# Designing a Minibinder for a DUF3024 Protein

The target is a bacterial DUF3024 domain-containing protein, or possibly one domain of it.

Target sequence: MRNELDLSFRVQGQSVEIFEIRPMWREPDKKIEGSVAKATYVKTSKVWKVYWQRADLKWHSYKPNPQVKTLAEFLEVVDRDEYACFFG

The site spans exposed strands and a neighbouring helix that carries both hydrophobic and acidic side chains. Our 67-residue binder meets it with two helices and the long loop between them.

Starting binder: MTEEEKKELVDILLRIVKERGSLPTPSEGEIYFKDLNGEPVDHTDEEMKEAAEALREAFEVVKKIIN

Folding the sequences together gives this model.
Amino acid sequence: MRNELDLSFRVQGQSVEIFEIRPMWREPDKKIEGSVAKATYVKTSKVWKVYWQRADLKWHSYKPNPQVKTLAEFLEVVDRDEYACFFG
Amino acid sequence: MTEEEKKELVDILLRIVKERGSLPTPSEGEIYFKDLNGEPVDHTDEEMKEAAEALREAFEVVKKIIN
């Protein structure tokens, strides 16, 4: 039985997106991506703006930590997932 | 990015993977110098390029540790 989460990332323009890949429940040959988190680098202020995806499939600012200074801080915020927004 | 920062990325990523029971995908992640319409972007900030490469390297290290 496969209950493990496949984690990956993509970088597009100024954004890093963390996402997971899961097999569909009744169609194991099909995969579905689920967004976890996005960080967008703002060069003028040298910060990463942190976003999460809500049920409307839109990116929303992560209000507990709307910006961080480093990519490591971004990953730390995601790992902590203090409000169950990223992994849900 | 300093070497300490790169090590920090690996440590945090490894923790996420272990806590969530995930395995890094066979792909090493996707790095695009393209906009949302798929058009090439002339340049990306040097800070962004460093971050993207550091993240790619961190995923590779974690993949080797877990596999």

Every structure and outcome here is a computed prediction, untested by experiment. Edits are always to the binder, and each mutant is compared with the parent sequence, meaning the best design so far.

## Mutant 1

True or false: L9M, M48N and F59M together strengthen predicted binding.

Result: False; predicted binding gets far weaker.

In the parent sequence, Leu9 rests against target Leu71 and Ala72, Met48 against target Gln14, Ser15 and Trp48, and Phe59 against target Ser8 and Phe9. With all three patches altered, the binder cannot be placed reliably, and we cannot divide the blame.

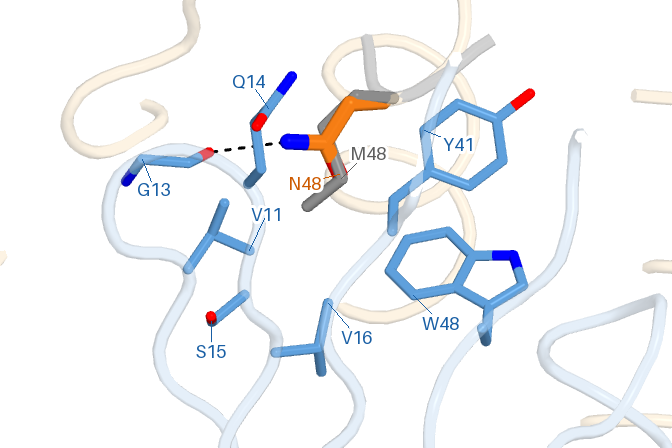
M48N beside target Gln14, Ser15 and Trp48, with the old side chain gray, the new one orange and target residues blue. Each close-up shows one of several predicted models, with close polar atoms joined by dashes; some don't hold up in repeat predictions, and the text doesn't count them.

## Mutant 2

Up, down, or flat: modelled binding after E19Y, E30M and L55M?

Result: Down.

E19Y removes a negative charge near target Asp79 but makes no lasting contact. E30M trades a salt bridge to target Arg10 and a backbone hydrogen bond to target Val11 for packing against target Arg10 and Phe19. Binder Met55 keeps leucine's partners, so the lost polar bonds are a plausible cost.

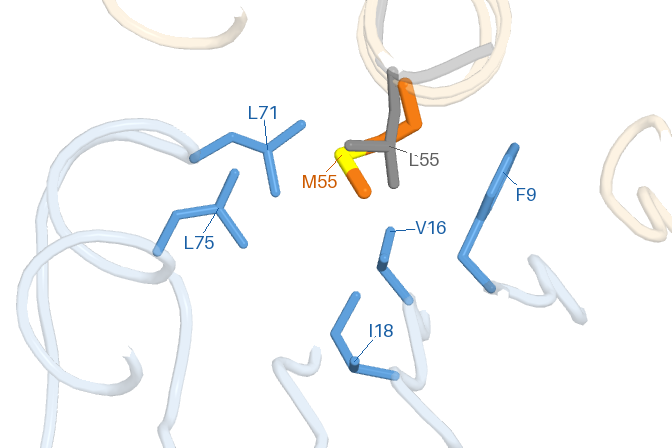
L55M among target Phe9, Val16 and Leu71.

## Mutant 3

Is predicted binding preserved, improved, or reduced following E30R, L55A and F59R?

Result: Greatly reduced.

No dependable complex emerges, so we reason from the old contacts. E30R reverses the charge that paired with target Arg10, L55A shortens a side chain that reached target Phe9, Val16 and Leu71, and F59R brings charge to target Phe9. Any of these could hurt.

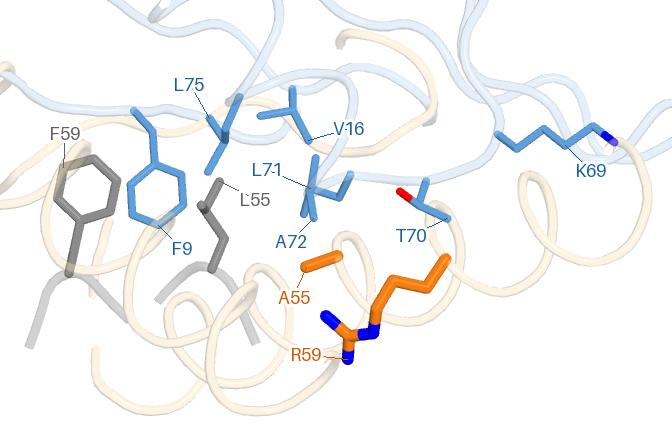
F59R and L55A laid onto the parent pose, with target Phe9, Val16 and Leu71.

## Mutant 4

Does A52M weaken or strengthen the binder's expected grip?

Result: It weakens it, by a lot.

Binder residue 52 touches target Val11 either way, but the binder shifts. Its Leu13 and Tyr32 gain target Leu75 and Ser8, while its Asp45 and Phe59 lose target Lys43 and Ser8. Perhaps, in this sequence, the longer side chain fits only by displacing its neighbours.

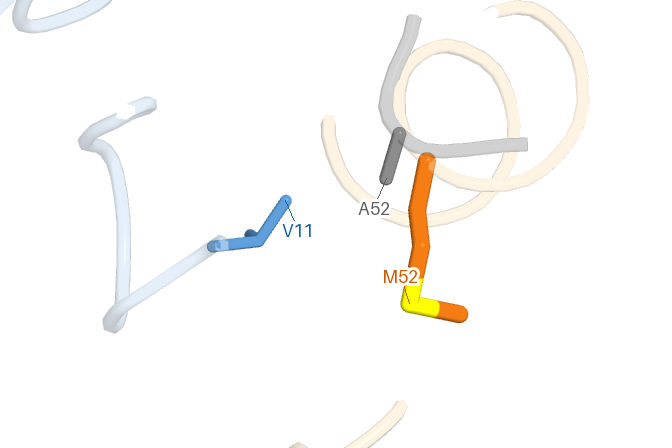
A52M next to target Val11.

## Mutant 5

Tighter or looser predicted binding after S22M?

Result: Tighter.

In the binder's loop, Ser22 touches only target Leu5, whereas methionine also reaches target Leu7, Glu20 and Phe87. A long, flexible, nonpolar side chain probably covers this largely hydrophobic patch better. Binder Val17 also gains target Leu7, binder Arg20 forms a salt bridge with target Asp79, and the backbone of binder Gly21 hydrogen-bonds to target Asn3. S22M enters the parent sequence.

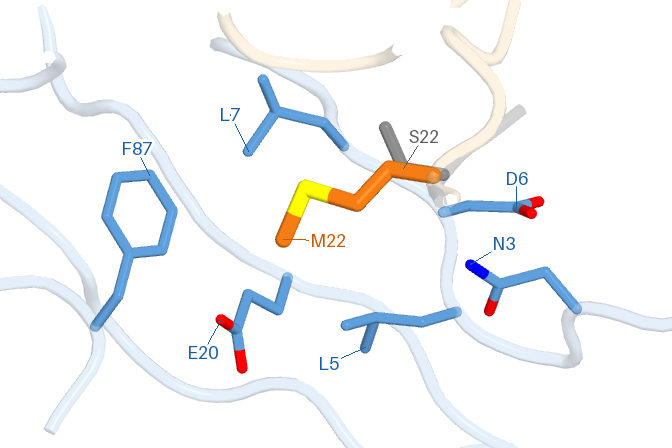
S22M with target Leu5, Leu7, Glu20 and Phe87.

## Mutant 6

Do E5P, V17I and M48G raise computed binding?

Result: They don't; they lower it sharply.

In the binder's first helix, residue 5 has no stable partner before or after, and residue 17 stays against target Leu7. In the second, Gly48 gives up methionine's packing and merely grazes target Tyr41 and Trp48. That gap is a likely cost, though proline and glycine can also destabilize helices.

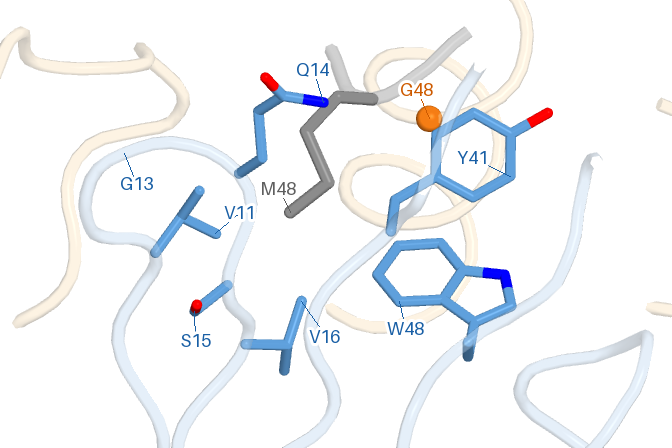
M48G facing target Val11, Gln14, Tyr41 and Trp48.

## Mutant 7

True or false: T25V, D45T and M48F strengthen modelled binding.

Result: True, modelled binding improves.

Binder Phe48 keeps methionine's partners and adds target Val16 and Tyr41, suggesting that a ring suits this partly aromatic pocket. Binder Thr45 adds packing and a backbone hydrogen bond to target Gln14, while binder Val25 adds a backbone hydrogen bond to target Ser8. We cannot separate the contributions, and all three edits carry forward.

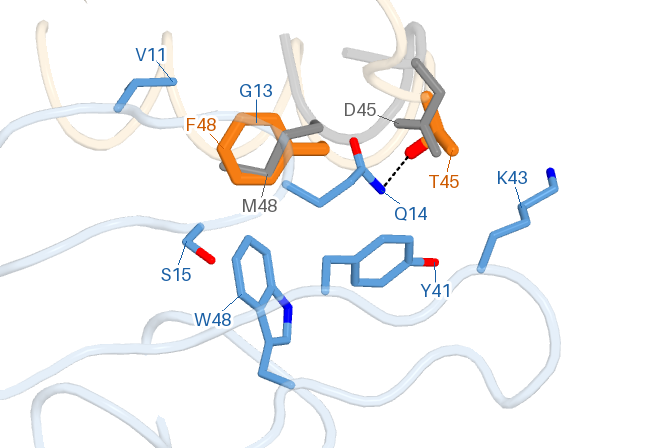
M48F and D45T near target Gln14, Tyr41, Lys43 and Trp48.

## Mutant 8

Up, down, or flat: predicted binding after F59M?

Result: Far down.

Phe59, on the binder's second helix, lies against target Ser8 and Phe9. This edit alone leaves the binding arrangement uncertain. Methionine is hydrophobic too, so the site seems to need the flat, rigid shape of the phenyl ring.

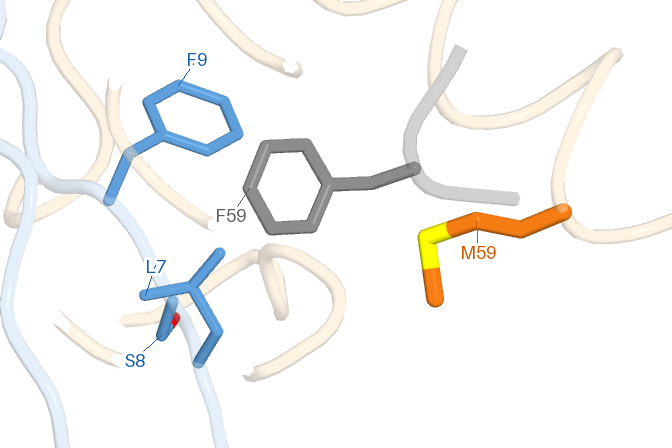
F59M laid onto the parent pose beside target Leu7, Ser8 and Phe9.

## Mutant 9

Is computed binding preserved, improved, or reduced following F48W?

Result: Reduced.

The larger ring gains target Gly13 but loses target Ser15 and Val16. Binder Thr45 also loses its hydrogen bonds to target Gln14, and new contacts from binder Glu47 and Ala51 apparently fail to compensate. Tryptophan may be too bulky to sit here without disturbing the adjacent loop.

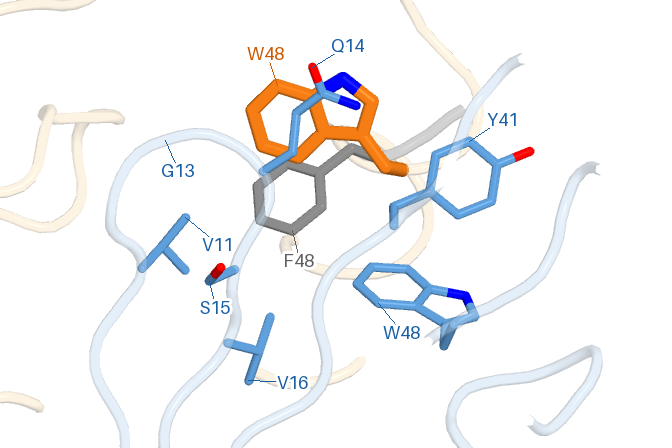
F48W among target Gly13, Gln14, Tyr41 and Trp48.

## Mutant 10

Do L9V, S27P and A52M weaken or strengthen the predicted grip?

Result: They strengthen it.

Binder Val9 keeps target Leu71 and Ala72 and adds Leu75. Binder Pro27 gives up a hydrogen bond to target Phe9 but stays against it, perhaps stiffening the loop. Binder Met52 now spans target Val11, Val16 and Trp48, and binder Ile31 gains target Phe9 and Val11.

Recall that A52M alone does badly in mutant 4. Its effect may depend on its neighbours, or the other edits may outweigh it. All three join the parent sequence.

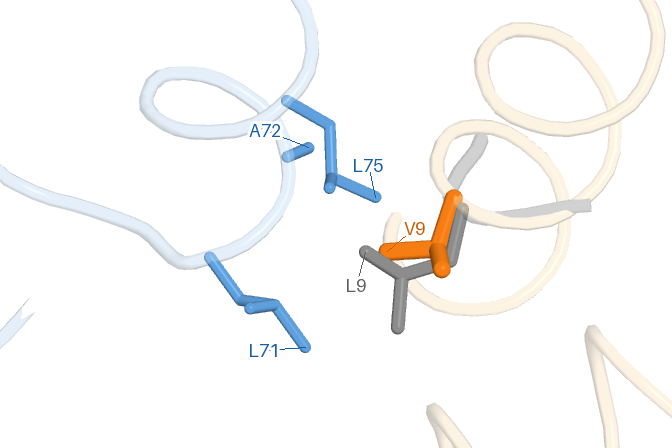
L9V against target Leu71, Ala72 and Leu75.

## Mutant 11

Tighter or looser modelled binding after I12H, P24E and T45M?

Result: Much looser.

The mutant has no trustworthy placement. Binder Pro24 hardly meets the target, but Ile12 lies along target Ala72, Leu75 and Glu76, where a polar histidine may fit poorly. T45M also removes a hydroxyl able to hydrogen-bond with target Gln14.

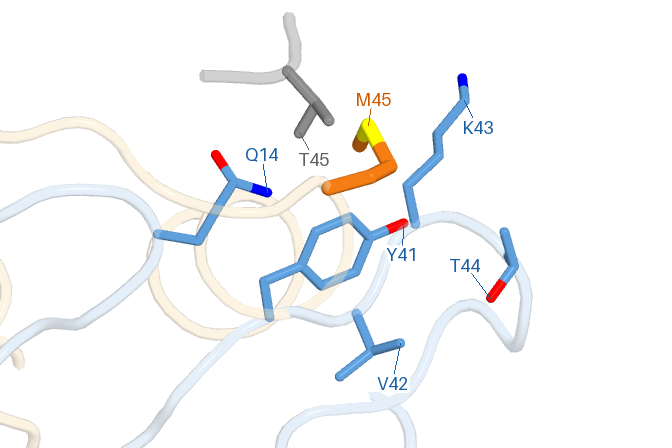
T45M laid onto the parent pose near target Gln14, Tyr41 and Lys43.

## Mutant 12

Do E5Y, R20M and T45Q raise expected binding?

Result: They don't; it falls steeply.

In the parent sequence, Glu5 touches target Thr70, Arg20 holds target Asp79 by a salt bridge and a hydrogen bond, and Thr45 bonds to target Gln14. Methionine cannot replace arginine's polar interactions, but without a reliable structure that is only one candidate explanation.

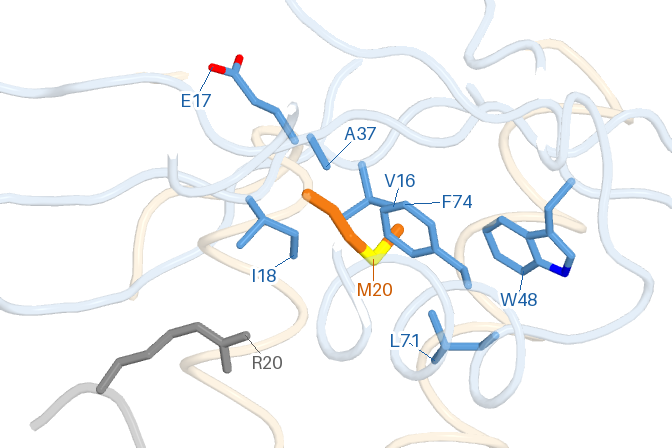
R20M laid onto the parent pose, with target Val16, Ile18, Trp48 and Leu71.

## Mutant 13

True or false: P27S, F48M and L55I strengthen predicted binding.

Result: False; predicted binding gets weaker.

Two edits restore starting residues. Binder Ser27 still touches target Phe9, but Met48 lacks the ring's contacts with target Ser15 and Tyr41. Binder Ile55, branched closer to the backbone than leucine, loses target Leu71. Thinner packing along the second helix probably contributes.

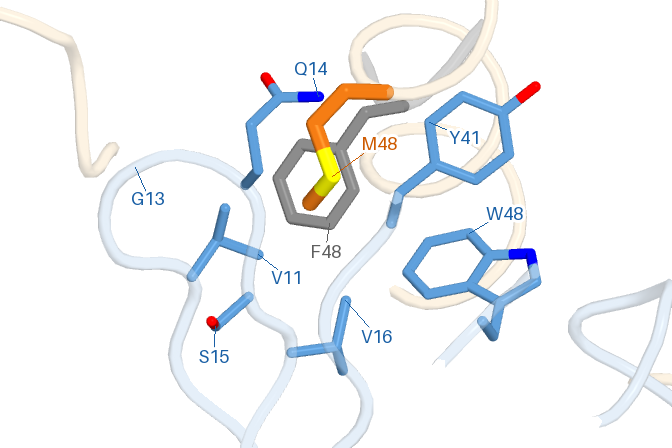
F48M with target Val11, Ser15, Tyr41 and Trp48.

## Mutant 14

Up, down, or flat: computed binding after L23M, V25A and F48Y?

Result: Flat.

Binder residues 23 and 25 keep their backbone hydrogen bonds to target Leu5, Leu7 and Ser8, which may explain their tolerance, although packing on target Arg2 goes. Binder Tyr48 swaps target Val11 for Gly13 and hydrogen-bonds to the backbone of target Ser15. With no clear net gain, the parent sequence stays.

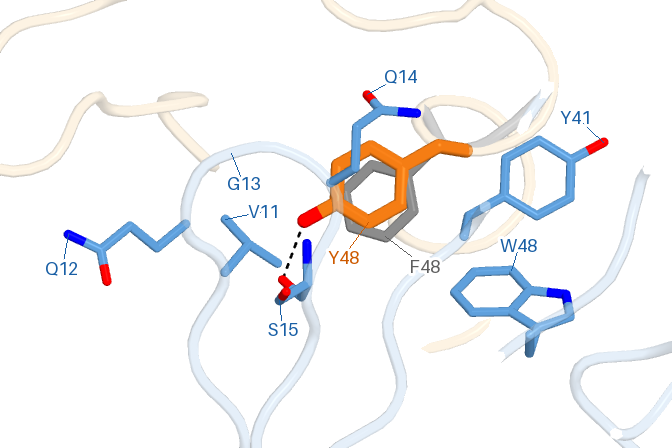
F48Y beside target Val11, Gly13, Ser15 and Trp48.

## Mutant 15

Is modelled binding preserved, improved, or reduced following R15K, P27F and H43Y?

Result: Reduced.

Binder Arg15 bridges target Glu76 and Asp79, whereas lysine, with its smaller charged group, holds only Asp79. Binder Phe27 adds target Val11, but binder Ile31 loses target Phe9. Binder residue 43 only brushes target Gln14 either way. The missing salt bridge and altered loop packing are both suspects.

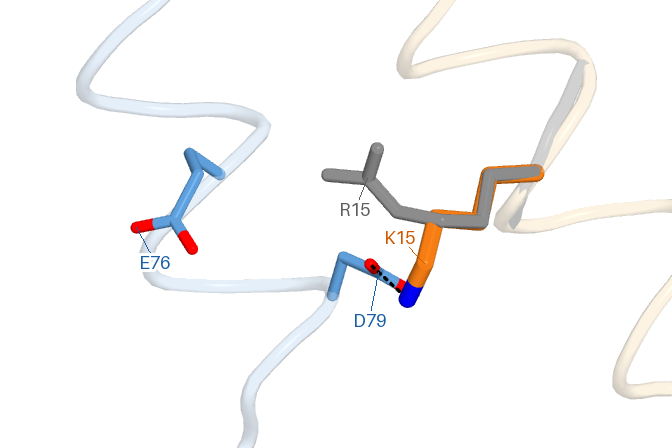
R15K opposite target Glu76 and Asp79.

## Mutant 16

Do P26A, E47Q and F59P weaken or strengthen the expected grip?

Result: They weaken it severely.

Binder Pro26 scarcely reaches target Ser8, but E47Q neutralizes the partner of target Lys43. F59P removes the ring from target Leu7, Ser8 and Phe9 and puts proline in a helix. No convincing complex forms, consistent with mutant 8.

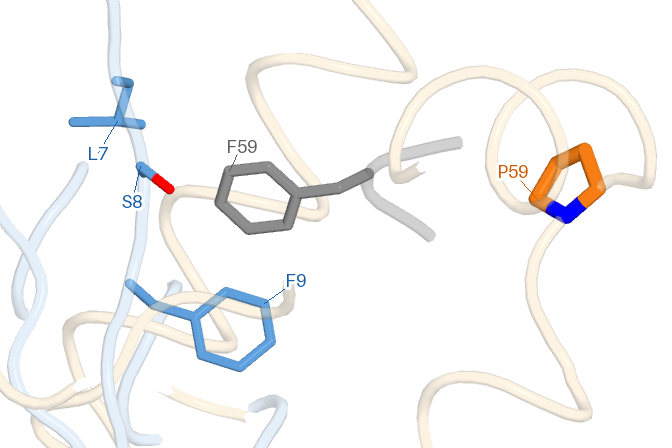
F59P laid onto the parent pose by target Leu7, Ser8 and Phe9.

## Mutant 17

Tighter or looser predicted binding after I16A, I31F and L55Y?

Result: Far looser.

I16A trims a side chain touching target Asp79. I31F adds bulk beside target Phe9 and Val11, and L55Y adds bulk and a hydroxyl beside target Phe9 and Leu71. Crowding is plausible, but the mutant's position is too uncertain to confirm it.

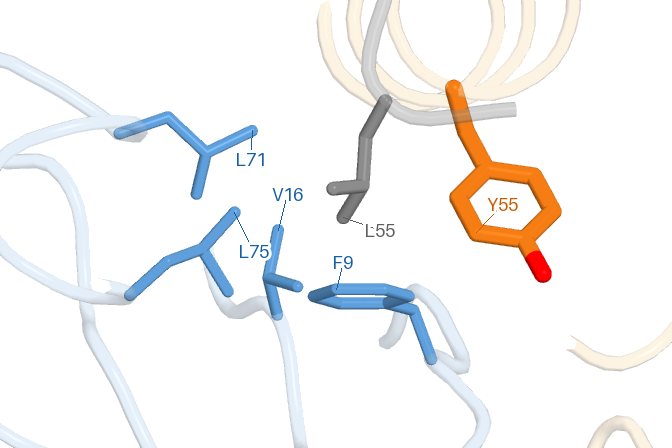
L55Y among target Phe9, Val16, Leu71 and Leu75.

## Mutant 18

Do P26R, F48N and F59W raise modelled binding?

Result: They don't; they lower it greatly.

The binder finds no well-defined position. P26R changes a marginal contact, F48N puts a small polar group in the pocket by target Trp48, and F59W enlarges the ring against target Phe9. Losing either phenylalanine could account for the drop.

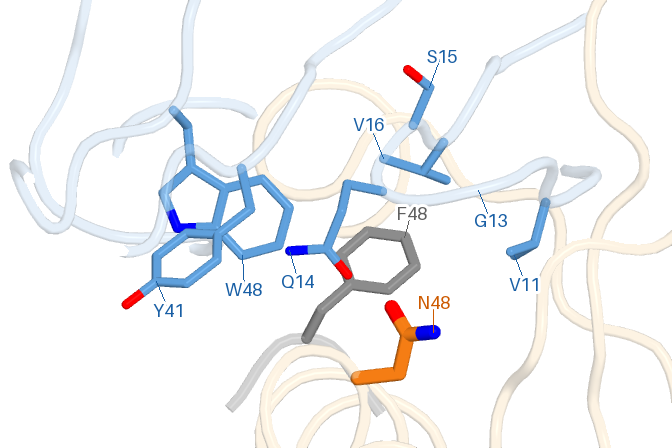
F48N laid onto the parent pose with target Val11, Tyr41 and Trp48.

## What this target wants

The best design is mutant 10, carrying L9V, S22M, T25V, S27P, D45T, M48F and A52M. Its interface is confidently modelled, and its predicted binding is far better than the starting binder's.

Final binder: MTEEEKKEVVDILLRIVKERGMLPVPPEGEIYFKDLNGEPVDHTTEEFKEAMEALREAFEVVKKIIN

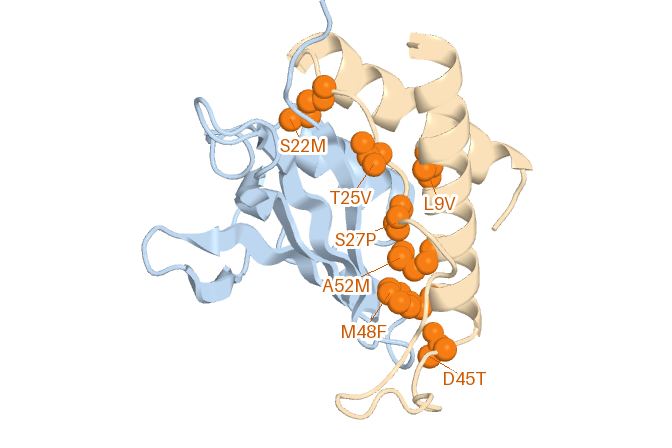
The final complex, with the target pale blue, the binder pale orange and side chains changed from the start as orange spheres.

On the binder's second helix, the predictions favor Phe59 against target Leu7, Ser8 and Phe9, and Phe48 in the pocket by target Tyr41 and Trp48, where tyrosine also appears tolerated. Every mutant replacing binder Leu55 fares worse, though none changes it alone.

In the binder's loop, they favor a long nonpolar Met22 and backbone pairing with target Leu5 and Leu7. Binder Thr45 bonding to target Gln14 has support only from combined edits. So does the first helix's pattern: hydrophobic Val9 and Ile12 against the target helix, with Arg15 and Arg20 meeting its acidic residues.

The predictions argue against losing the ring at binder position 59, putting glycine, asparagine or tryptophan at 48, and removing salt bridges. They also favor judging added bulk in context: methionine at 52 is costly in the starting binder, yet present in the best one.